Nanobody design against an HTH psq-type domain-containing protein

The starting design was a 122-residue nanobody modelled against an HTH psq-type domain-containing protein, possibly a single domain of it. Every structure here, and every gain, loss or tie in binding, was computed rather than measured.

Target sequence: MESKYTKRYTEEFKRDAIALVDSSGKTVTAVARELGISSESLRGWYRKAKAERGEGTPGELSSAEREELKRLRRENREQQQTIEILKKATAFFVKENDR

Starting nanobody: QVQLVESGGGSAQPGGSLRLSCAVSGSGFSIDNMGWFRQAPGKQRELVARIEVEDGRKNYADSVKGRFTISRDNGWNTVYLQSNSLKPEDSAVYYCNVITEDYETKEHSLYWGQGTQVTVSS

Predicted complex (target, then binder):
Amino acid sequence: MESKYTKRYTEEFKRDAIALVDSSGKTVTAVARELGISSESLRGWYRKAKAERGEGTPGELSSAEREELKRLRRENREQQQTIEILKKATAFFVKENDR
Amino acid sequence: QVQLVESGGGSAQPGGSLRLSCAVSGSGFSIDNMGWFRQAPGKQRELVARIEVEDGRKNYADSVKGRFTISRDNGWNTVYLQSNSLKPEDSAVYYCNVITEDYETKEHSLYWGQGTQVTVSS
């Protein structure tokens, strides 16, 4: 189902919207409302842009918080790898028990 | 490809009126919505009014409700802002804003006019 709520935007549109957030001092939600776009979409674009620049969000994390986030992300990746191993092992045992 | 031509700005006395217009030209797109933003010196650019082309739904900033009316001319792709009961705090550069959809790619693009000064004397 295609609807006007599944809108596609040019990269220039996204950059202009992000710049408006940065320059206005308004929240992402307020700017999205003014532009008539989804606040969830603008928030996603804004977060991505900040990450690519290596900048934190307003209200930046402390050094300790950044290290903990890095540790948690590494741990999450390791857990996902373990889950994939277990999925493969489970599939193997199901196949082996199939008559 | 998309060109916006603004007009109607200028000076007014408090309680007066101005009518802003913005004509959109070009080909290969449909207009999704049109509107007006404004920016006073030292202040943030803010929405004034927006009109959705498909259903005619209008949205106004609280500060202009009841005083400003947005409308459009279907045949000419022109949006108007009738600005009545003007106050000194309405003084700003007013920017036409248009969101288009390319009819082939379905991508939305955002365009701004050059801006027109509205000055309401105190």
């Amino acid at each position: 189902m295609e609807s006007k709520y599944t809108k596609r935007y040019t990269e220039e549109f996204k950059r202009d919207a992000i710049a408006l957030v940065d320059s206005s001092g308004k929240t992402v939600t307020a700017v999205a409302r003014e532009l008539g776009i989804s606040s969830e979409s603008l928030r996603g674009w804004y977060r991505k842009a900040k990450a690519e620049r290596g900048e934190g969000t307003p209200g930046e994390l402390s050094s300790a918080e950044r290290e903990e986030l890095k540790r948690l992300r590494r741990e999450n990746r390791e857990q996902q790898q373990t889950i994939e191993i277990l999925k493969k092992a489970t599939a193997f045992f199901v196949k082996e028990n199939d008559r | 490809q998309v060109q916006l031509v603004e007009s109607g700005g200028g000076s007014a006395q408090p309680g007066g009126s101005l009518r802003l217009s913005c004509a959109v030209s070009g080909s290969g797109f449909s207009i999704d919505n049109m509107g007006w933003f404004r920016q006073a010196p030292g202040k943030q650019r803010e929405l004034v009014a927006r009109i959705e082309v498909e259903d005619g739904r209008k949205n106004y900033a609280d500060s202009v409700k009841g005083r400003f009316t947005i409308s459009r001319d279907n045949g000419w792709n022109t949006v108007y802002l009738q600005s009545n009961s003007l106050k000194p705090e309405d003084s700003a550069v007013y920017y036409c804003n248009v969101i288009t959809e390319d009819y082939e790619t379905k991508e939305h693009s955002l365009y701004w006019g050059q801006g027109t000064q509205v000055t309401v004397s105190s």

Numbering is sequential along each chain, not by an antibody scheme, and residues are the nanobody's unless assigned to the target. CDR3 ran along the target's K7–T10 loop, held by backbone hydrogen bonds from T105 and H108, while I99 and L110 leaned on the target's helical F13. In CDR2, R50 reached the backbone of target E34 and lay against target L35. Framework residues met target S24, K26 and E34, and D32 in CDR1 formed a salt bridge with target K7.

Trial 1. With D55G+H108R, predicted affinity stayed about level with the start. Position 55 in CDR2 made no lasting contact either way. R108 kept histidine's packing against target K7 and Y9 and its main-chain pairing with target R8 and T10, but brought positive charge near that lysine. The D32 salt bridge disappeared, while E107 gained contact with target R8. Neither swap was kept.

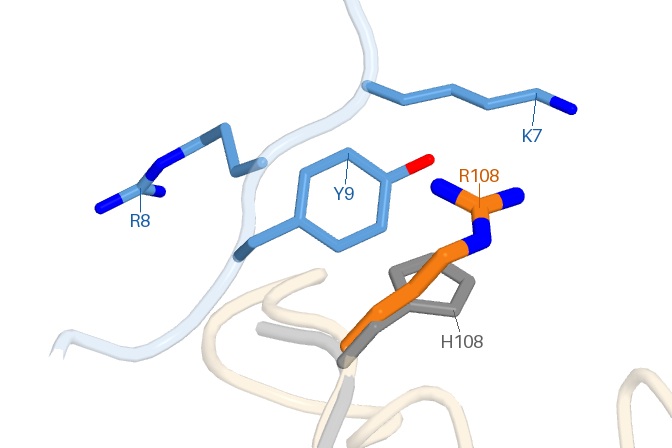
H108R beside target K7, R8 and Y9, with the old side chain gray, the new one orange and target residues blue. These views use one predicted model apiece and draw its polar contacts as dashes; only those that persist from model to model count as bonds in the text.

Trial 2. The verdict on R50Y+T105W+L110F was poorer predicted binding, and the start remained the current lead. These aromatics replaced the arginine bonded to target E34, a threonine beside target R8 and the leucine on target F13. The variant could not be placed reliably, so no single swap could be blamed.

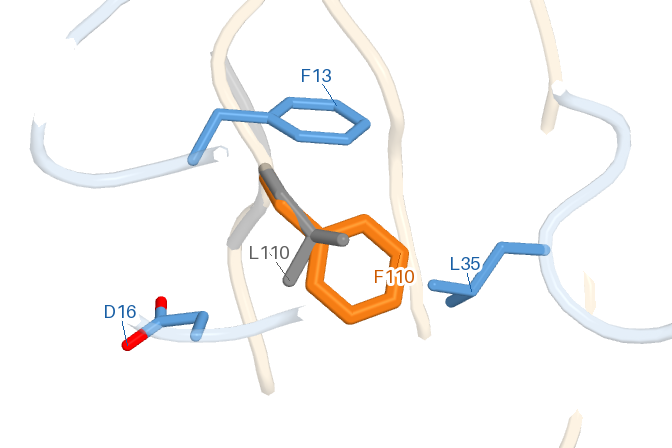
L110F with target F13, D16 and L35, the variant overlaid on the earlier design's pose.

Trial 3. In the E54N+I99R+H108V variant, modelled recognition was poorer than in the current lead. E54 in CDR2 had made no stable contact, but I99R put a charge where isoleucine had met target F13, and H108V shortened the side chain lying along target K7 and Y9. Either might have hurt, though no trustworthy pose emerged.

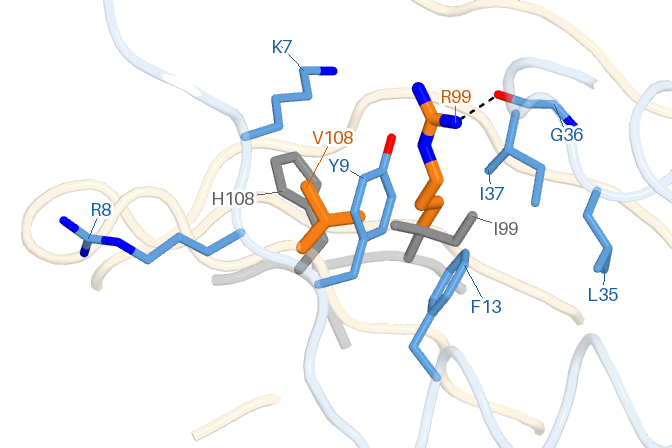
H108V and I99R with target K7, R8, Y9, F13, L35, G36 and I37.

Trial 4. L110M raised predicted affinity and became the current lead. Leucine had engaged only target F13, whereas methionine also reached target D16, A17 and L35. Its longer, flexible chain plausibly fitted the largely nonpolar surface between the helices better. The gain came despite loss of the D32 salt bridge.

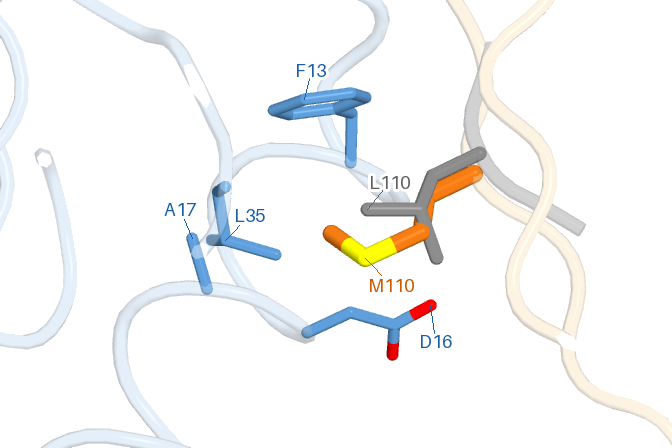
L110M among target F13, D16, A17 and L35.

Trial 5. For R57K+H108F+M110L, the prediction was poorer binding than the current lead. Position 57 in CDR2 stayed off the target, and F108 reproduced histidine's contacts, which by now included target F13. Leucine at 110 lost target A17, a possible cause, and a new contact between Q44 and target S23 did not compensate.

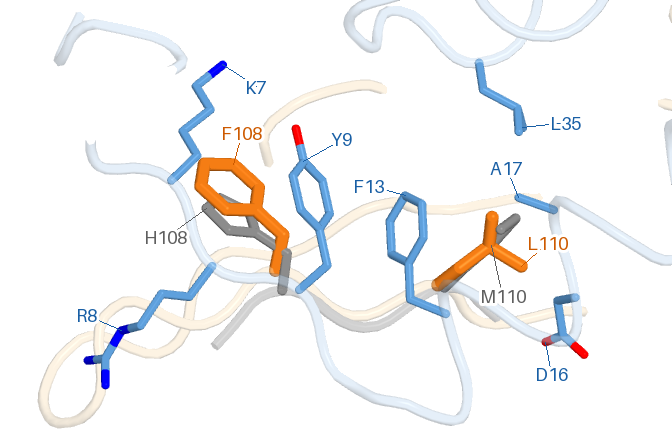
H108F and M110L with target K7, R8, Y9, F13, D16, A17 and L35.

Trial 6. With R50M+S109V, modelled recognition was far poorer, and the pose became uncertain. In the current lead, R50 hydrogen-bonded to the backbone of target R33 and E34, which methionine's side chain could not do. Valine also added branching at a CDR3 position that had only grazed target T10 and F13.

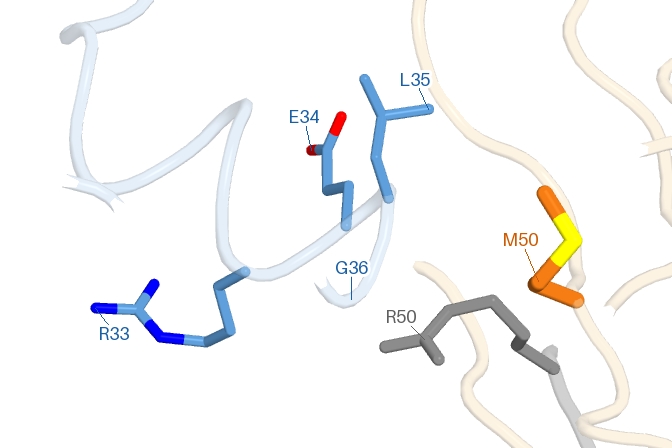
R50M near target R33, E34, L35 and G36.

Trial 7. E52K left predicted affinity about level and was not kept. The CDR2 glutamate had just brushed target G36, and lysine put a like charge near target K7. Tolerance of this reversal suggested that charge here mattered little.

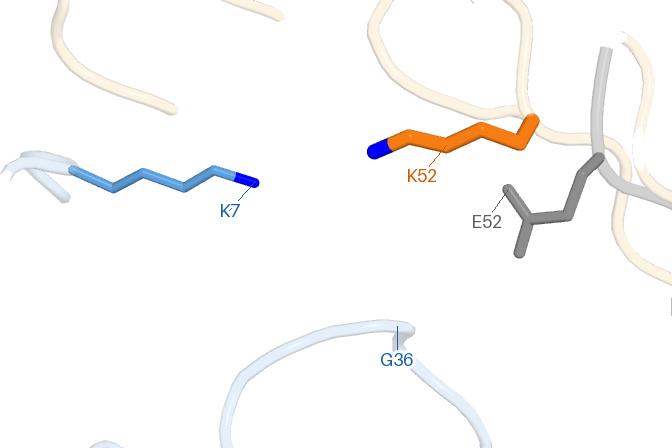
E52K with target K7 and G36.

Trial 8. The result for S30K+H108Q+M110L was much poorer predicted binding, with no dependable pose. S30 in CDR1 had lain off the interface, but the other swaps removed both the ring against target Y9 and the methionine spanning target F13 and L35. Their separate costs could not be resolved.

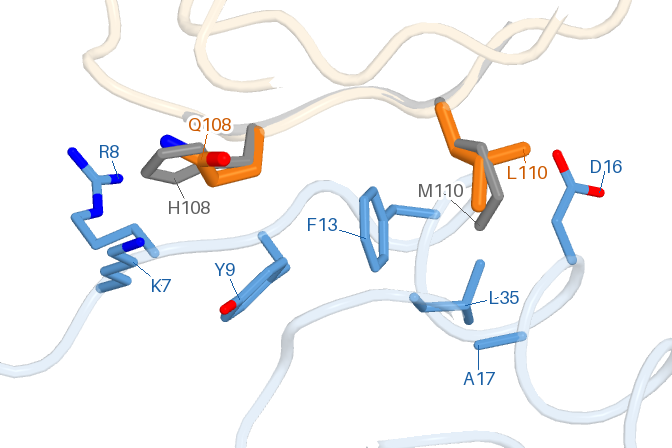
H108Q and M110L, superposed on the earlier design's pose, with target K7, R8, Y9, F13, D16, A17 and L35.

Trial 9. In the N33L+I99T+M110R variant, modelled recognition fell far below the current lead. N33 in CDR1 had only skimmed target L35. Threonine and arginine made the side chains covering target F13 polar or charged, probably a poor match for that ring, although the binding mode was too uncertain to confirm it.

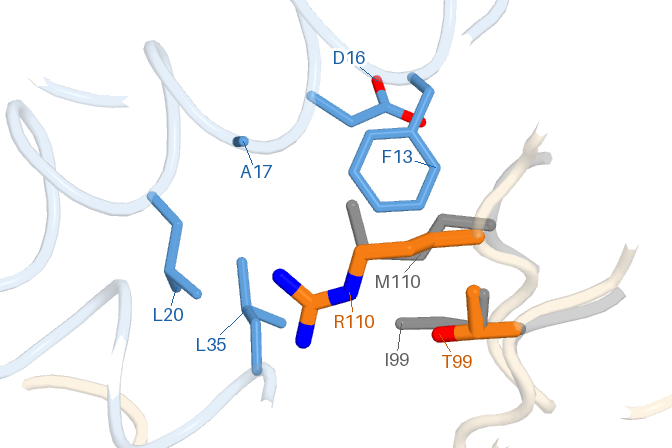
M110R and I99T, overlaid on the earlier design's pose, with target F13, D16, A17, L20 and L35.

Trial 10. H108E sent predicted affinity far below the current lead, leaving no reliable pose. An acid might have seemed suited to the nearby target K7 and R8, but histidine had also rested against target Y9 and F13. Partly burying a carboxylate beside those rings may have cost more than charge pairing could repay.

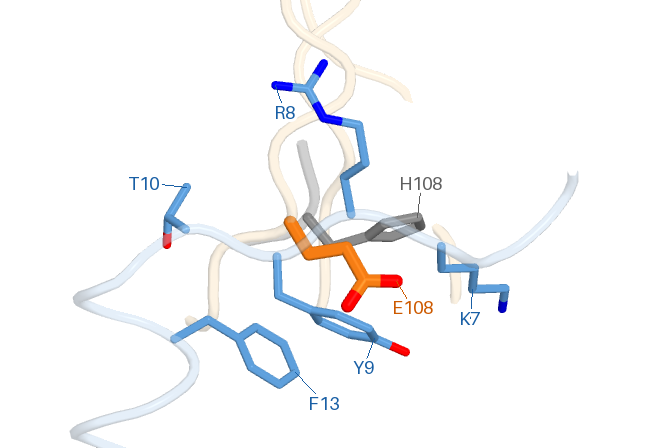
H108E, laid over the earlier design's pose, with target K7, R8, Y9, T10 and F13.

Trial 11. The verdict on N33F+R50S+S109V was poorer predicted binding. Serine was presumably too short to replace R50's bonds to the backbone of target R33 and E34, and the other swaps enlarged residues at the rim of the interface. Without a credible pose, the cause stayed open.

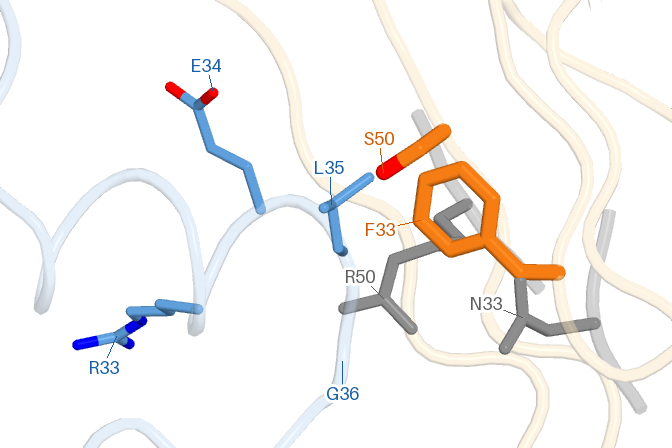
R50S and N33F with target R33, E34, L35 and G36.

Trial 12. With N33S+D102S+E107L, modelled recognition improved, and all three swaps entered the current lead. Neither serine held a lasting contact. L107 stayed against target R8 and T10 but gave up the salt bridge that E107 had by then formed with that arginine. R50 also lost its bond to target R33, and M110 its contact with target A17. The contacts did not explain the gain.

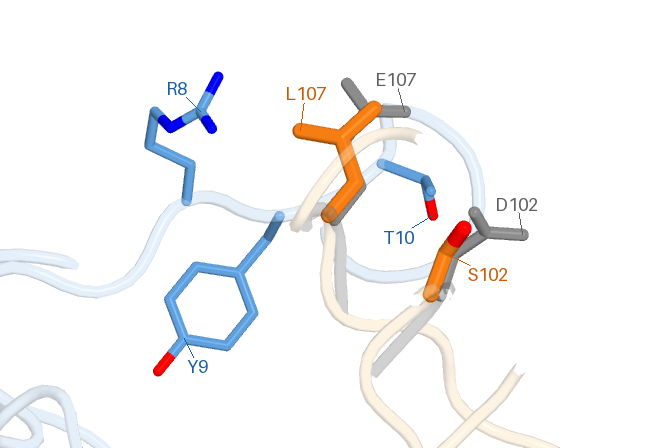
E107L and D102S with target R8, Y9 and T10.

Trial 13. M110L lowered predicted affinity relative to the current lead. Leucine retained target F13 and L35 but no longer reached target D16. This isolated reversal supported the idea that methionine fitted the site better.

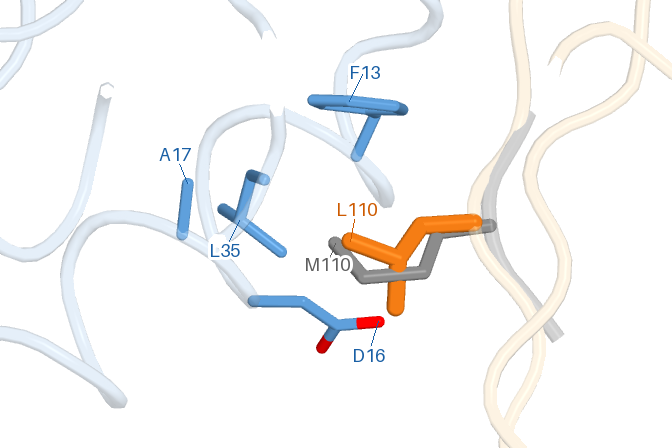
M110L beside target F13, D16, A17 and L35.

Trial 14. For E52F+S109G, the prediction was improved binding, and the pair joined the current lead. Where glutamate had only brushed target G36, phenylalanine settled against both it and target L35, and I99 gained contact with that leucine too. G109, like serine, hardly met target T10 and F13. Better nonpolar cover of target L35 was a plausible reason, but glycine may have helped by relaxing CDR3.

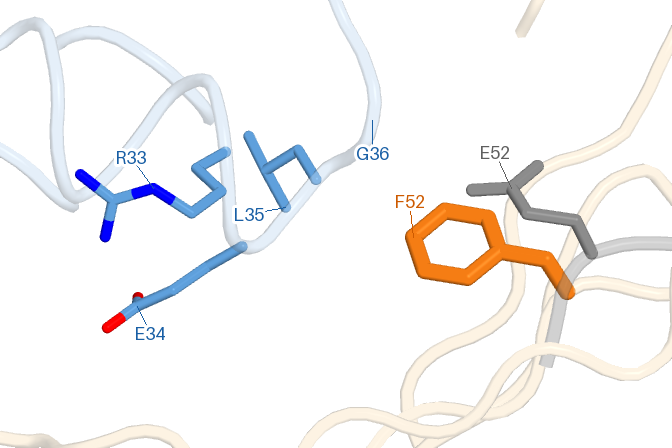
E52F near target R33, E34, L35 and G36.

Trial 15. In the S33G+R50Y variant, modelled recognition was far poorer than in the current lead. Tyrosine made only glancing contact with target E34, losing arginine's backbone hydrogen bond and its packing against target L35. G33 also shed a faint contact with that leucine. The losses at 50 looked more important, though the swaps were not separated.

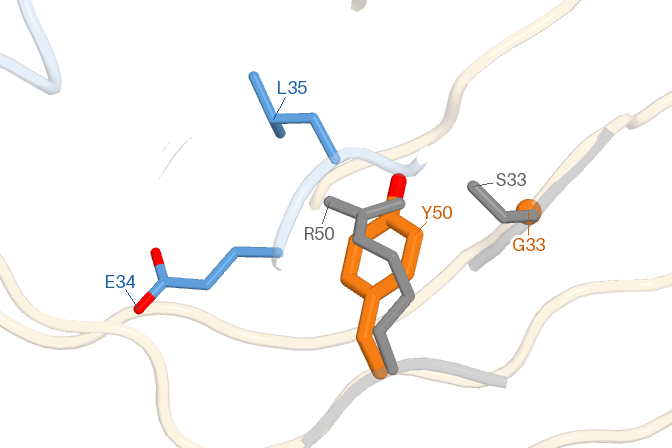
R50Y and S33G with target E34 and L35.

Trial 16. I99L kept predicted affinity about level and was not adopted. Both isomers lay against target F13 and L35, suggesting that nonpolar bulk mattered more than branching. L107 picked up target Y9 without evident benefit.

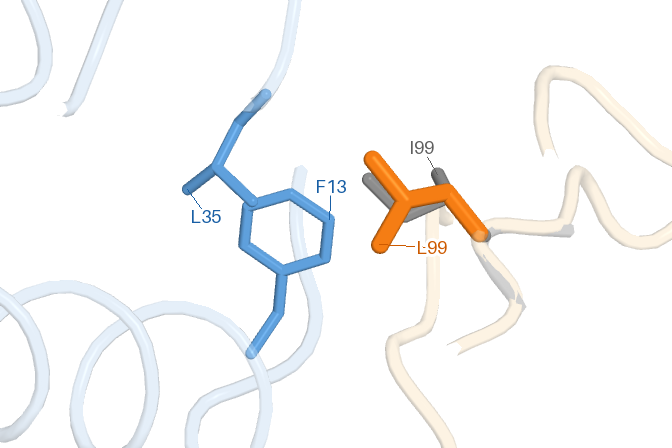
I99L with target F13 and L35.

Trial 17. The result for N97Q was poorer predicted binding. Asparagine, at the base of CDR3, had just skirted target L35, and glutamine lightly touched target L20 as well. The longer reach may have pushed a polar amide toward nonpolar surface, but such faint contacts explained little.

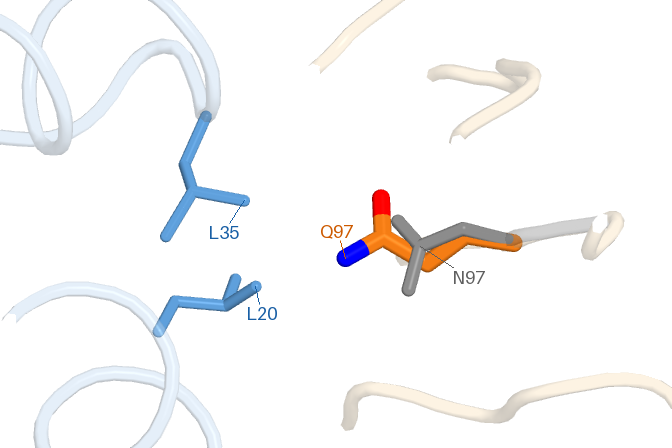
N97Q near target L20 and L35.

Trial 18. With L107F, modelled recognition roughly equalled the current lead, so leucine stayed. The ring kept target R8 and T10 and added target Y9. As in trial 16, reaching that tyrosine from position 107 brought no clear reward.

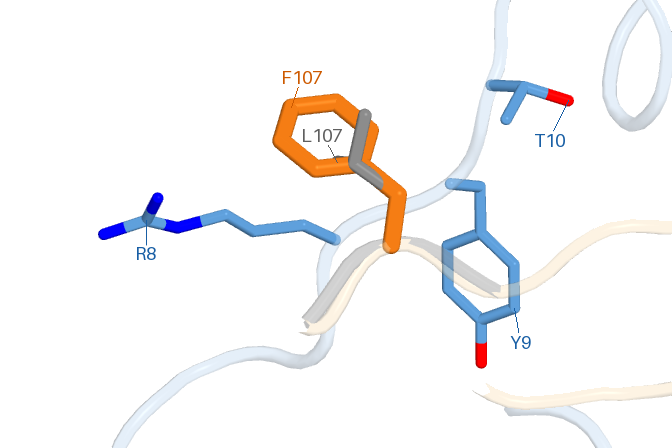
L107F along target R8, Y9 and T10.

Trial 19. H108Q+M110L dropped predicted affinity below the current lead. Q108 kept the main-chain pairing and the packing against target K7 and Y9, and added target F13, but lost a hydrogen bond that histidine had acquired with target E2. L110 met the same residues as methionine, yet that swap alone had been unfavorable in trial 13, so either change could have contributed.

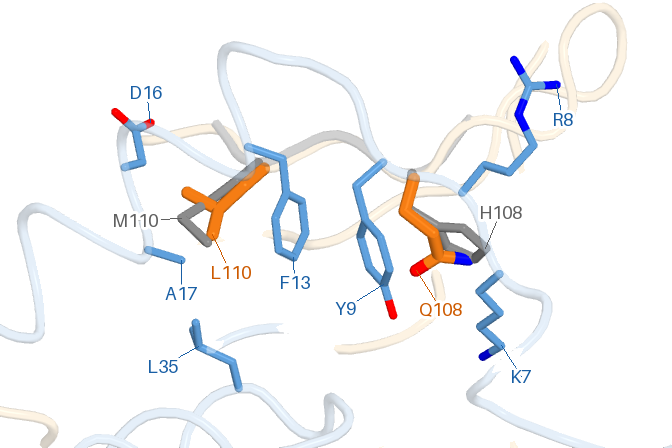
H108Q and M110L with target K7, R8, Y9, F13, D16, A17 and L35.

The best design came from trial 14 and carried N33S+E52F+D102S+E107L+S109G+L110M. It was predicted to bind far better than the start, with moderate confidence in its interface.

Final nanobody: QVQLVESGGGSAQPGGSLRLSCAVSGSGFSIDSMGWFRQAPGKQRELVARIFVEDGRKNYADSVKGRFTISRDNGWNTVYLQSNSLKPEDSAVYYCNVITESYETKLHGMYWGQGTQVTVSS

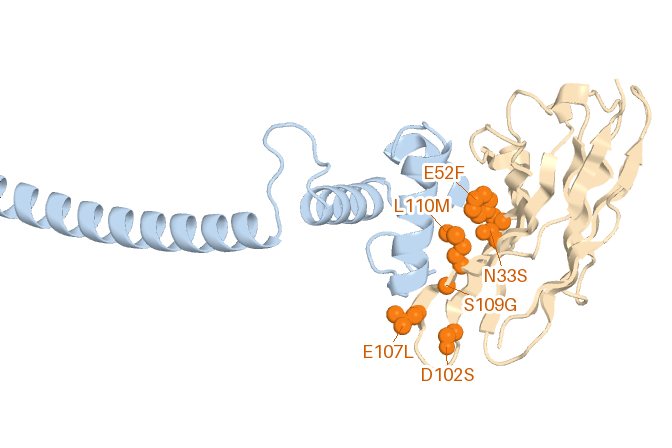
The final complex, with the target pale blue, the nanobody pale orange and side chains differing from the start as orange spheres.

Overall, the predictions favored nonpolar cover of target F13 and L35: methionine at 110, isoleucine or leucine at 99, and phenylalanine at 52, introduced alongside glycine at 109. Along the target's K7–T10 loop, they favored main-chain bonding from 105 and 108, with histidine the safest choice at 108 and leucine or phenylalanine serving at 107. Arginine at 50 appeared to anchor the backbone of target E34, since every variant replacing it fared worse, although each carried other swaps. Framework F37, Q44, L47 and W112 completed the interface along the target's helices.

The predictions argued against glutamate at 108, leucine at 110 and glutamine at 97, and less directly against polar or charged side chains at 99 and 110. Salt bridges to target K7 and R8 appeared dispensable, as predicted binding improved in steps that lost them.